The target is the rRNA maturation RNase YbeY from Thermithiobacillus.

Target sequence: MPISAMTSAPATPADRPAPRLVLHWLVDAEADPAGLPARAWSRRVVQAALRAPSARLQAGRPVALSVRFTSDEAMRALNRDYRRQDKPTNVLSFPAEPLPAALGRRDYLGDLALAVPYVLREAAAQGKAPRAHWAHLLTHGVLHLLGYDHVEEADAVRMEGLERSILADLGVADPYLELETQ

Starting minibinder sequence: SIKELEKKLEELMKKLRDVVKNSKNVTDDEKKGAKRLFKLAQRGVGIVFVIKYMEELIDRILSKQ

Predicted structure:
Amino acid sequence: MPISAMTSAPATPADRPAPRLVLHWLVDAEADPAGLPARAWSRRVVQAALRAPSARLQAGRPVALSVRFTSDEAMRALNRDYRRQDKPTNVLSFPAEPLPAALGRRDYLGDLALAVPYVLREAAAQGKAPRAHWAHLLTHGVLHLLGYDHVEEADAVRMEGLERSILADLGVADPYLELETQ
Amino acid sequence: SIKELEKKLEELMKKLRDVVKNSKNVTDDEKKGAKRLFKLAQRGVGIVFVIKYMEELIDRILSKQ
Repeated sequence: MPISAMTSAPATPADRPAPRLVLHWLVDAEADPAGLPARAWSRRVVQAALRAPSARLQAGRPVALSVRFTSDEAMRALNRDYRRQDKPTNVLSFPAEPLPAALGRRDYLGDLALAVPYVLREAAAQGKAPRAHWAHLLTHGVLHLLGYDHVEEADAVRMEGLERSILADLGVADPYLELETQ
Repeated sequence: SIKELEKKLEELMKKLRDVVKNSKNVTDDEKKGAKRLFKLAQRGVGIVFVIKYMEELIDRILSKQ
């Protein structure tokens, strides 16, 4: 009997729908609202990144994750406590284990924390539009929630290739090209 | 605010413990769900989802009383 995937048989990669997404949007009091990415843009980026292949995604099941926008200071505390690195960073990913059936039929991937002032300074330093830099970092964070990493060179090449592909579909330039200004 | 959410989470943790301990017909899967939610609550990042899932689990258990 041929394996005909009733649950996931996309016609083409460009036509494959993103999973149904429940996205929780949390903005800490210390985060400057003027620096945030647009919510609709962020949702489009997250949905595009969820098209990446992953064992953490089950066809036909809604996906849940949160994004939390915060300050350098709060991010430094998270990075210290979670990664043992006492410094701010741009994005942290907090993957979750799959939830038991009693908690519903949603796949909870985990959470992203993003330091708004860090991201904006980084975008400025690299000569990137904030909208594009937010898209790259959200994509990067979602891929980590899906189980991708960049510890080994082969893994880094694979993850970066996915990032480029996802961002290209969103109309965002390759984030790994050399900058013309620094 | 984050402090308001943290206070609500503490109240829900107490309620979920009480509901799991004292309610009739709590299944093993519901007990496992509660344990998972307590673990996620201690991480302190996905607080909004943890609150929502605790409320749903409490409602599910109480609906069987």

All structures and binding outcomes described here are computed predictions, and none comes from a measurement.

## Mutant 1: R36Y

R36, in the binder's second helix, forms a salt bridge with target E97, hydrogen-bonds to the P98 backbone and rests against P100. With tyrosine there, predicted binding is improved, and this becomes the best design so far.

Y36 hydrogen-bonds to the backbone of target E97 and lies along the loop from E97 through P100, also reaching L103. Broad contact with this largely nonpolar loop probably outweighs the lost salt bridge. Elsewhere, binder L5, F49 and K52 gain contacts with target L26, L99 and H24, respectively, while binder D29 loosens from target A102 and binder F49 leaves target A64.

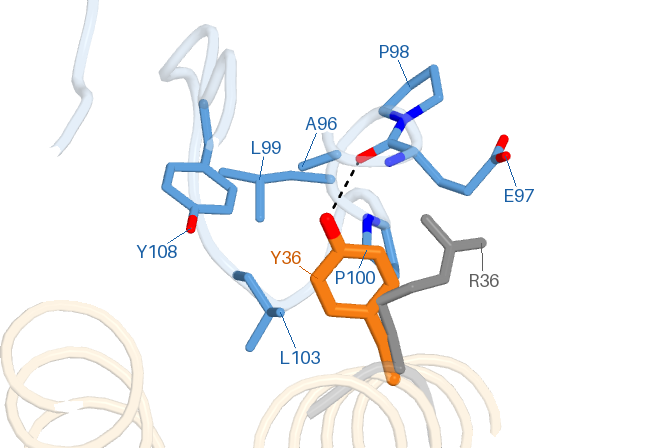
R36Y is shown with the old side chain in gray, the new one in orange and target residues, including E97 through P100 and L103, in blue. Only one of the repeated predictions is pictured each time, with dashes for its possible hydrogen bonds; only those that persist from model to model count as bonds in the text.

## Mutant 2: Q42M/R60K

Binder Q42, in helix 2, only grazes target Y82, while R60, in binder helix 3, hydrogen-bonds to the backbone of target A102. Predicted binding is essentially unchanged, and neither replacement is kept.

M42 is just as peripheral, and K60 preserves the hydrogen bond, suggesting that either long, basic side chain can serve at position 60.

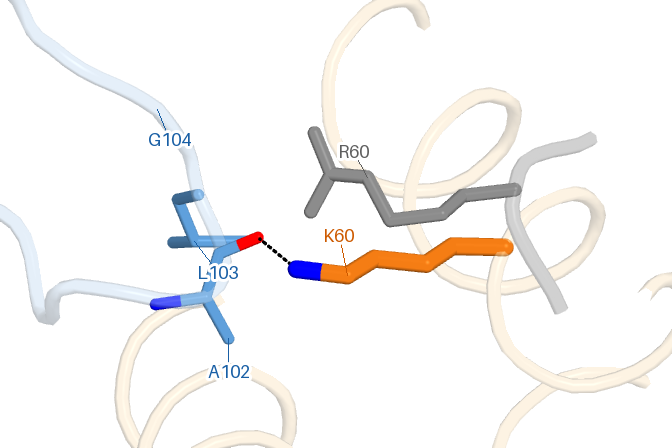
R60K is shown beside target A102, L103 and G104.

## Mutant 3: D29F

D29, in binder helix 2, makes only slight contact with target A102. Predicted affinity decreases sharply with phenylalanine, so aspartate stays.

F29 sits against target A102, while binder L5 loses target L26. A large hydrophobic ring may be poorly suited to this edge of the interface, but the contacts do not explain the size of the loss.

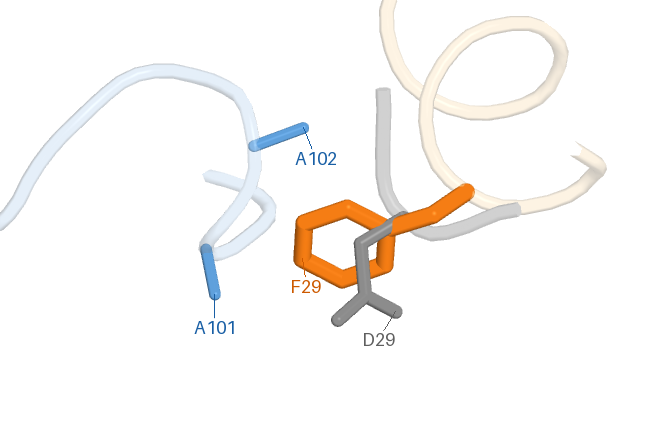
D29F is shown with target A101 and A102.

## Mutant 4: F49Y/L57A

Both positions lie in binder helix 3, where F49 contacts target H24, L99 and Y108, and L57 meets target L103. The pair is predicted to destabilize the complex greatly and is discarded.

The mutant has no reliably modelled binding position. Burying a new hydroxyl could be costly, as could shortening a hydrophobic side chain, and these effects cannot be separated here.

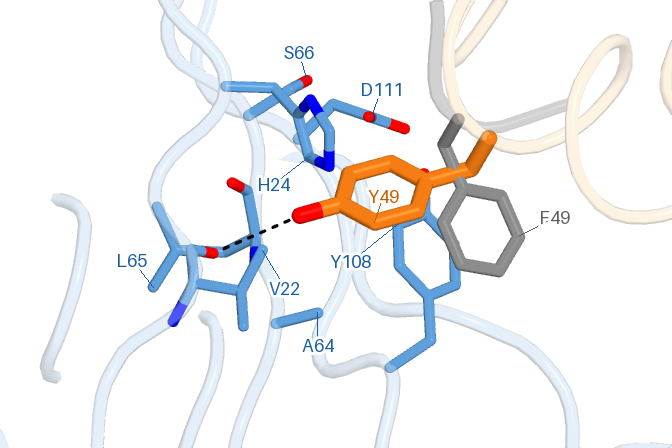
F49Y is shown among target residues including H24, S66 and Y108.

## Mutant 5: E30D/L40A

In binder helix 2, E30 brushes target A102 and L40 leans against target Y108. Predicted affinity is lower with both shortened, and the best design so far stands.

D30 remains marginal, and A40 has no consistent target contact. Binder R43 also loses its hydrogen bond and packing with target F94 and its salt bridge to target D111. Leucine may help position that arginine, although L40A is not tested alone.

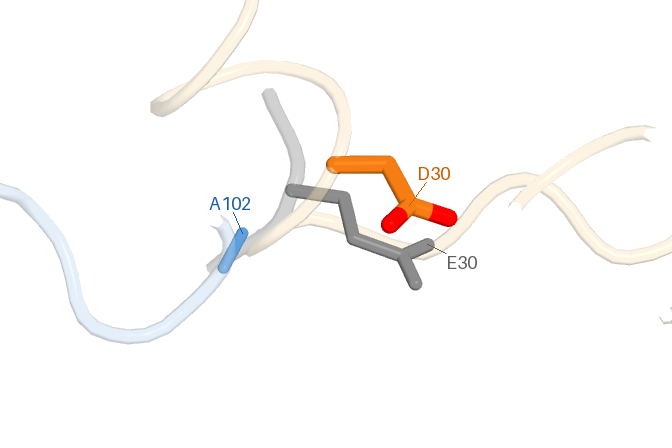
E30D is shown next to target A102.

## Mutant 6: K32G/G33I

These neighbors in binder helix 2 lightly touch the target loop, K32 at P100 and G33 at P100 and L103. Predicted binding is strongly reduced, and both replacements are dropped.

The modelled placement is too uncertain to assign contacts. Isoleucine may crowd the loop, and a new glycine at position 32 may weaken the binder's helix.

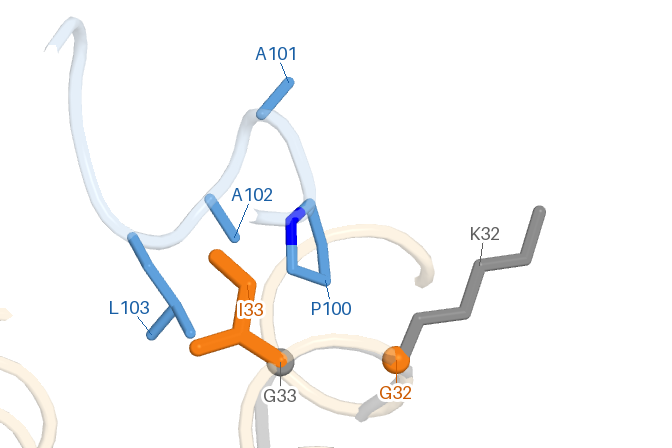
K32G/G33I is laid onto the earlier design's pose beside target P100 through L103.

## Mutant 7: L9M/Y53A

L9, in binder helix 1, has no persistent target contact, while Y53, in helix 3, hydrogen-bonds to target R106 and lies against it. Predicted affinity increases substantially, so both replacements join R36Y in the best design so far.

M9 still makes no lasting contact, and A53 only skims target R106. Binder V45 gains contact with target R68, while binder L5 loses target L26. Removing the bulky tyrosine might let the binder settle better, or methionine might adjust its internal packing. Neither replacement can be credited alone.

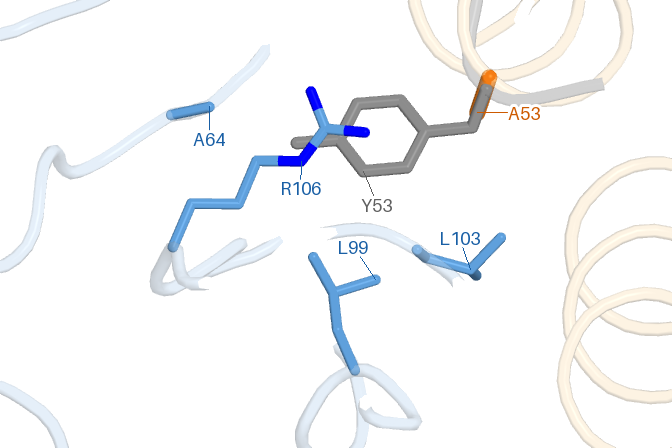
Y53A is shown with target A64, L99, L103 and R106.

## Mutant 8: Y36F/R43Y

Binder Y36 covers target E97 through P100 and L103, hydrogen-bonding to the E97 backbone. Further along helix 2, R43 contacts target Y82 and F94, hydrogen-bonds to the F94 and P95 backbones and forms a salt bridge with D111. Predicted affinity is far lower for this mutant, which is set aside.

No dependable binding arrangement emerges. Phenylalanine lacks tyrosine's hydroxyl and tyrosine lacks arginine's charge, so lost polar interactions at either site could be responsible.

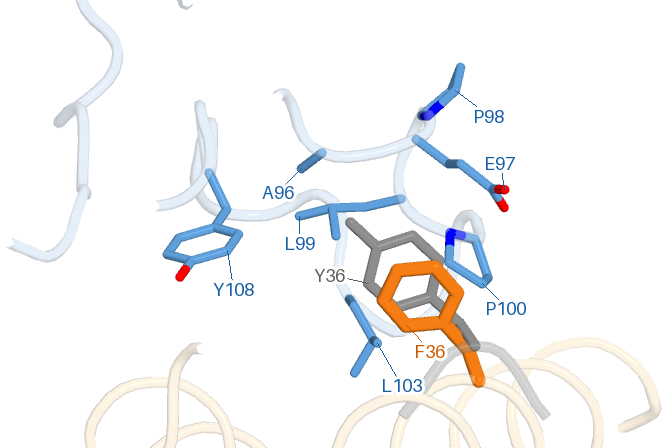
Y36F is shown with target A96 through P100, L103 and Y108.

## Mutant 9: G33W

G33, in binder helix 2, sits just within reach of target P100 and L103. Tryptophan here is predicted to destabilize the complex severely, so glycine is retained.

The mutant cannot be placed on the target with confidence. The helix probably approaches the loop too closely to admit a bulky side chain, which also fits the result for K32G/G33I.

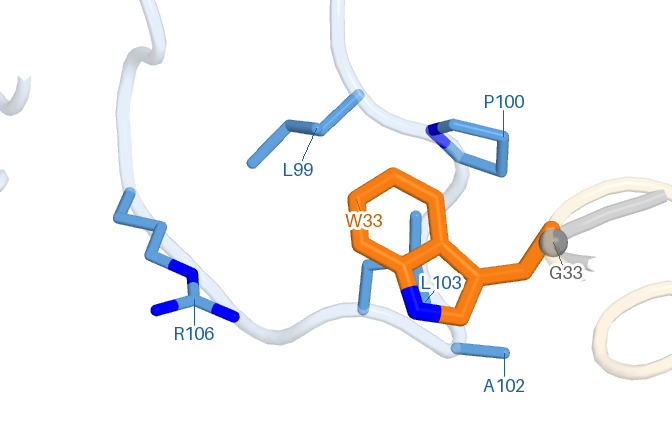
G33W is laid onto the earlier design's pose near target L99, P100, A102, L103 and R106.

## Mutant 10: F49W/A53K

In binder helix 3, F49 nestles against target H24, L99 and Y108, while A53 scarcely reaches target R106. Enlarging both greatly reduces predicted binding, and neither change is carried forward.

W49 keeps the same partners and K53 hydrogen-bonds to the backbone of target L103, but binder E56 loses its salt bridge with target R106. Lysine's positive charge may repel R106, or the larger ring may shift the helix.

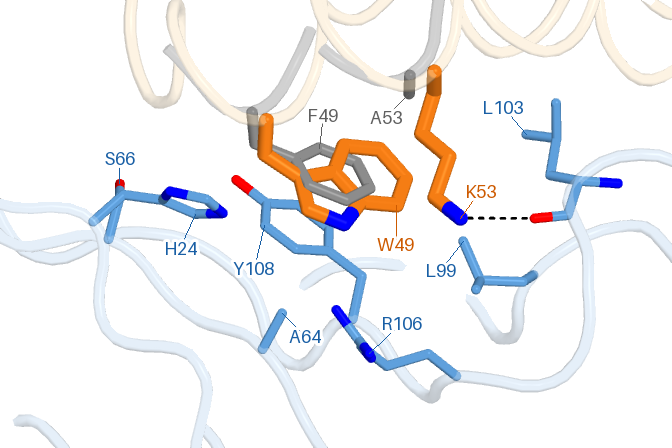
F49W/A53K is shown with target residues including H24, L99, L103, R106 and Y108.

## Mutant 11: R43K

Binder R43 engages target Y82, F94, the F94 and P95 backbones, and the charge of D111. With lysine in its place, predicted affinity decreases, and arginine stays.

K43 makes only a backbone hydrogen bond to target Y82, and binder V45 loses target R68. Positive charge alone appears insufficient. Arginine's flat guanidinium group can donate hydrogen bonds in several directions while lying against aromatic rings, which probably suits this site.

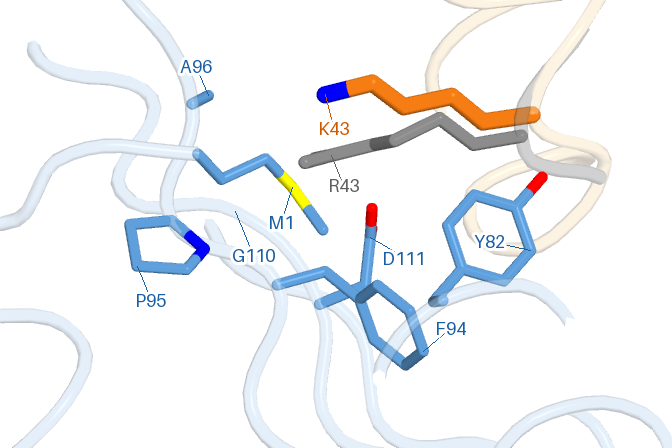
R43K is shown with target residues including Y82, F94, P95 and D111.

## Mutant 12: D29F/R43L

In the best design so far, binder D29 contacts target A102 and hydrogen-bonds to its backbone, while binder R43 holds target Y82, F94, P95 and D111. Predicted binding is greatly reduced by the pair, which is not kept.

The modelled complex is too uncertain to interpret. Leucine cannot reproduce arginine's polar interactions, but D29F is already strongly unfavorable alone in an earlier design, so both may contribute.

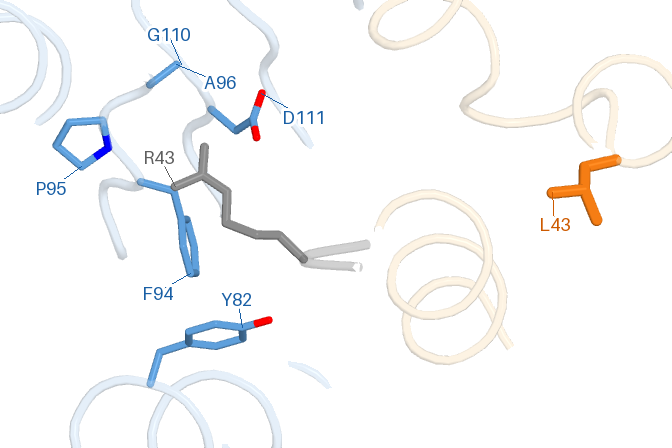
R43L is laid onto the earlier design's pose near target Y82, F94, P95 and D111.

## Mutant 13: R43H/F49L

This mutant replaces binder R43, with its bonds to target F94, P95 and D111, and binder F49, which meets target H24, L99 and Y108. Predicted affinity is much lower, leaving the best design so far in place.

No trustworthy binding position is found. Histidine is shorter than arginine and mostly neutral, and leucine offers less surface than phenylalanine, so either site may be weakened.

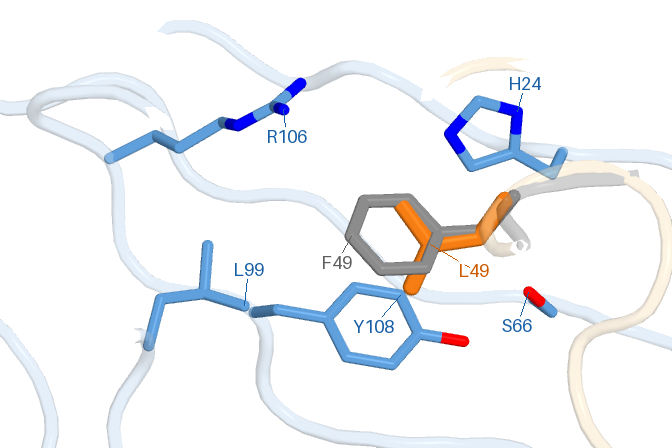
F49L is laid onto the earlier design's pose among target H24, S66, L99, R106 and Y108.

## Mutant 14: E30S/F49M

Binder E30 now rests against target A102, and binder F49 against target H24, L99 and Y108. Together the replacements are predicted to destabilize the complex, and they are dropped.

S30 hardly reaches target A102. M49 retains target H24 and Y108 but loses L99, and the salt bridge from binder E56 to target R106 disappears. Flexible methionine may fill the site less well than a phenyl ring, though E30S could share the blame.

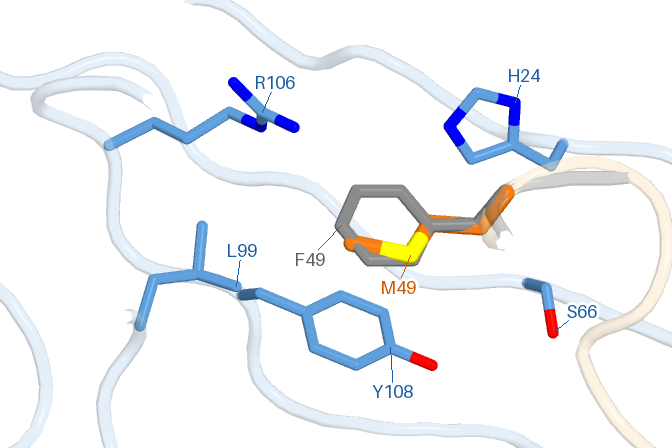
F49M is shown with target H24, S66, L99, R106 and Y108.

## Mutant 15: I2V/V45I

I2, in binder helix 1, touches target L26. V45, in the binder loop between helices 2 and 3, contacts target R68, F94 and D111. Predicted affinity is higher, and both replacements are kept.

V2 and I45 have the same partners as their predecessors. Isoleucine's extra carbon may fill the space beside target F94 more fully, but the contacts do not reveal which replacement helps.

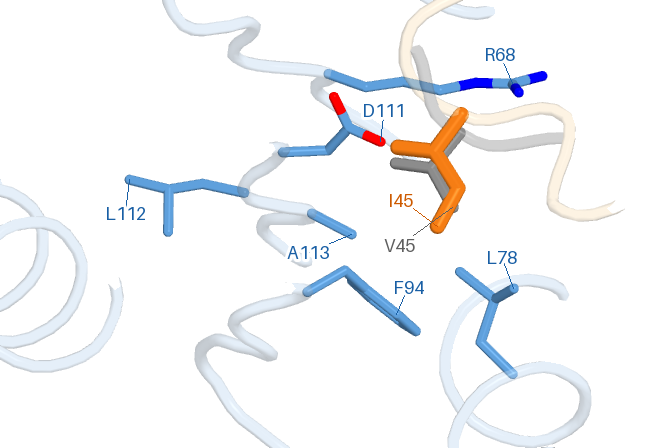
V45I is shown among target residues including R68, L78, F94 and D111.

## The resulting design

The best design overall is mutant 15, which carries I2V/L9M/R36Y/V45I/Y53A. Its predicted binding is greatly improved over the start, and its interface is modelled with confidence.

Final sequence: SVKELEKKMEELMKKLRDVVKNSKNVTDDEKKGAKYLFKLAQRGIGIVFVIKAMEELIDRILSKQ

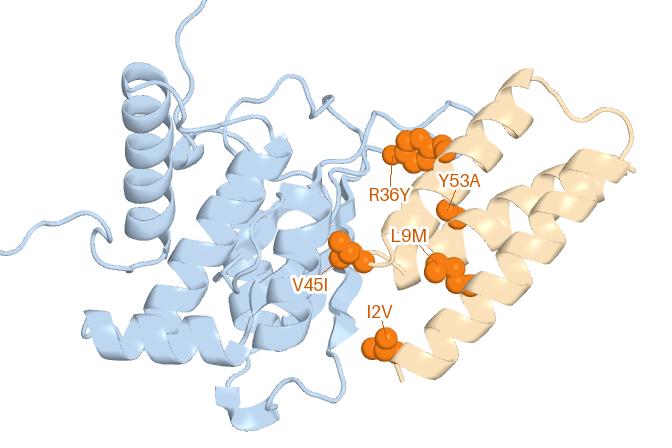
The whole final complex is shown with the target in pale blue, the binder in pale orange and the side chains that differ from the start as orange spheres.

## What this target wants from a binder

The predictions favor tyrosine at binder position 36, covering the target loop from E97 to L103, and arginine at 43, linking the target's F94 and P95 backbones with D111. They also favor phenylalanine at 49, against target H24, L99, R106 and Y108, although every alternative there is tested alongside another replacement.

Aliphatic side chains complete the modelled interface: binder V2 and I47 meet target L26, binder L37 and L57 meet L103, and binder L40, I45 and V48 meet Y108, F94 and H24, respectively. The backbones of binder G44 and G46 hydrogen-bond to target R68 and D111. Binder E56 pairs with target R106, and either arginine or lysine at binder position 60 reaches the target A102 backbone. Alanine at 53 is favored in combination with methionine at 9.

The predictions argue against bulk at binder position 33, phenylalanine at 29 and even the conservative change to lysine at 43. Less certainly, because the evidence comes from paired replacements, they disfavor trimming binder L40 or L57 to alanine and placing lysine at 53, close to target R106.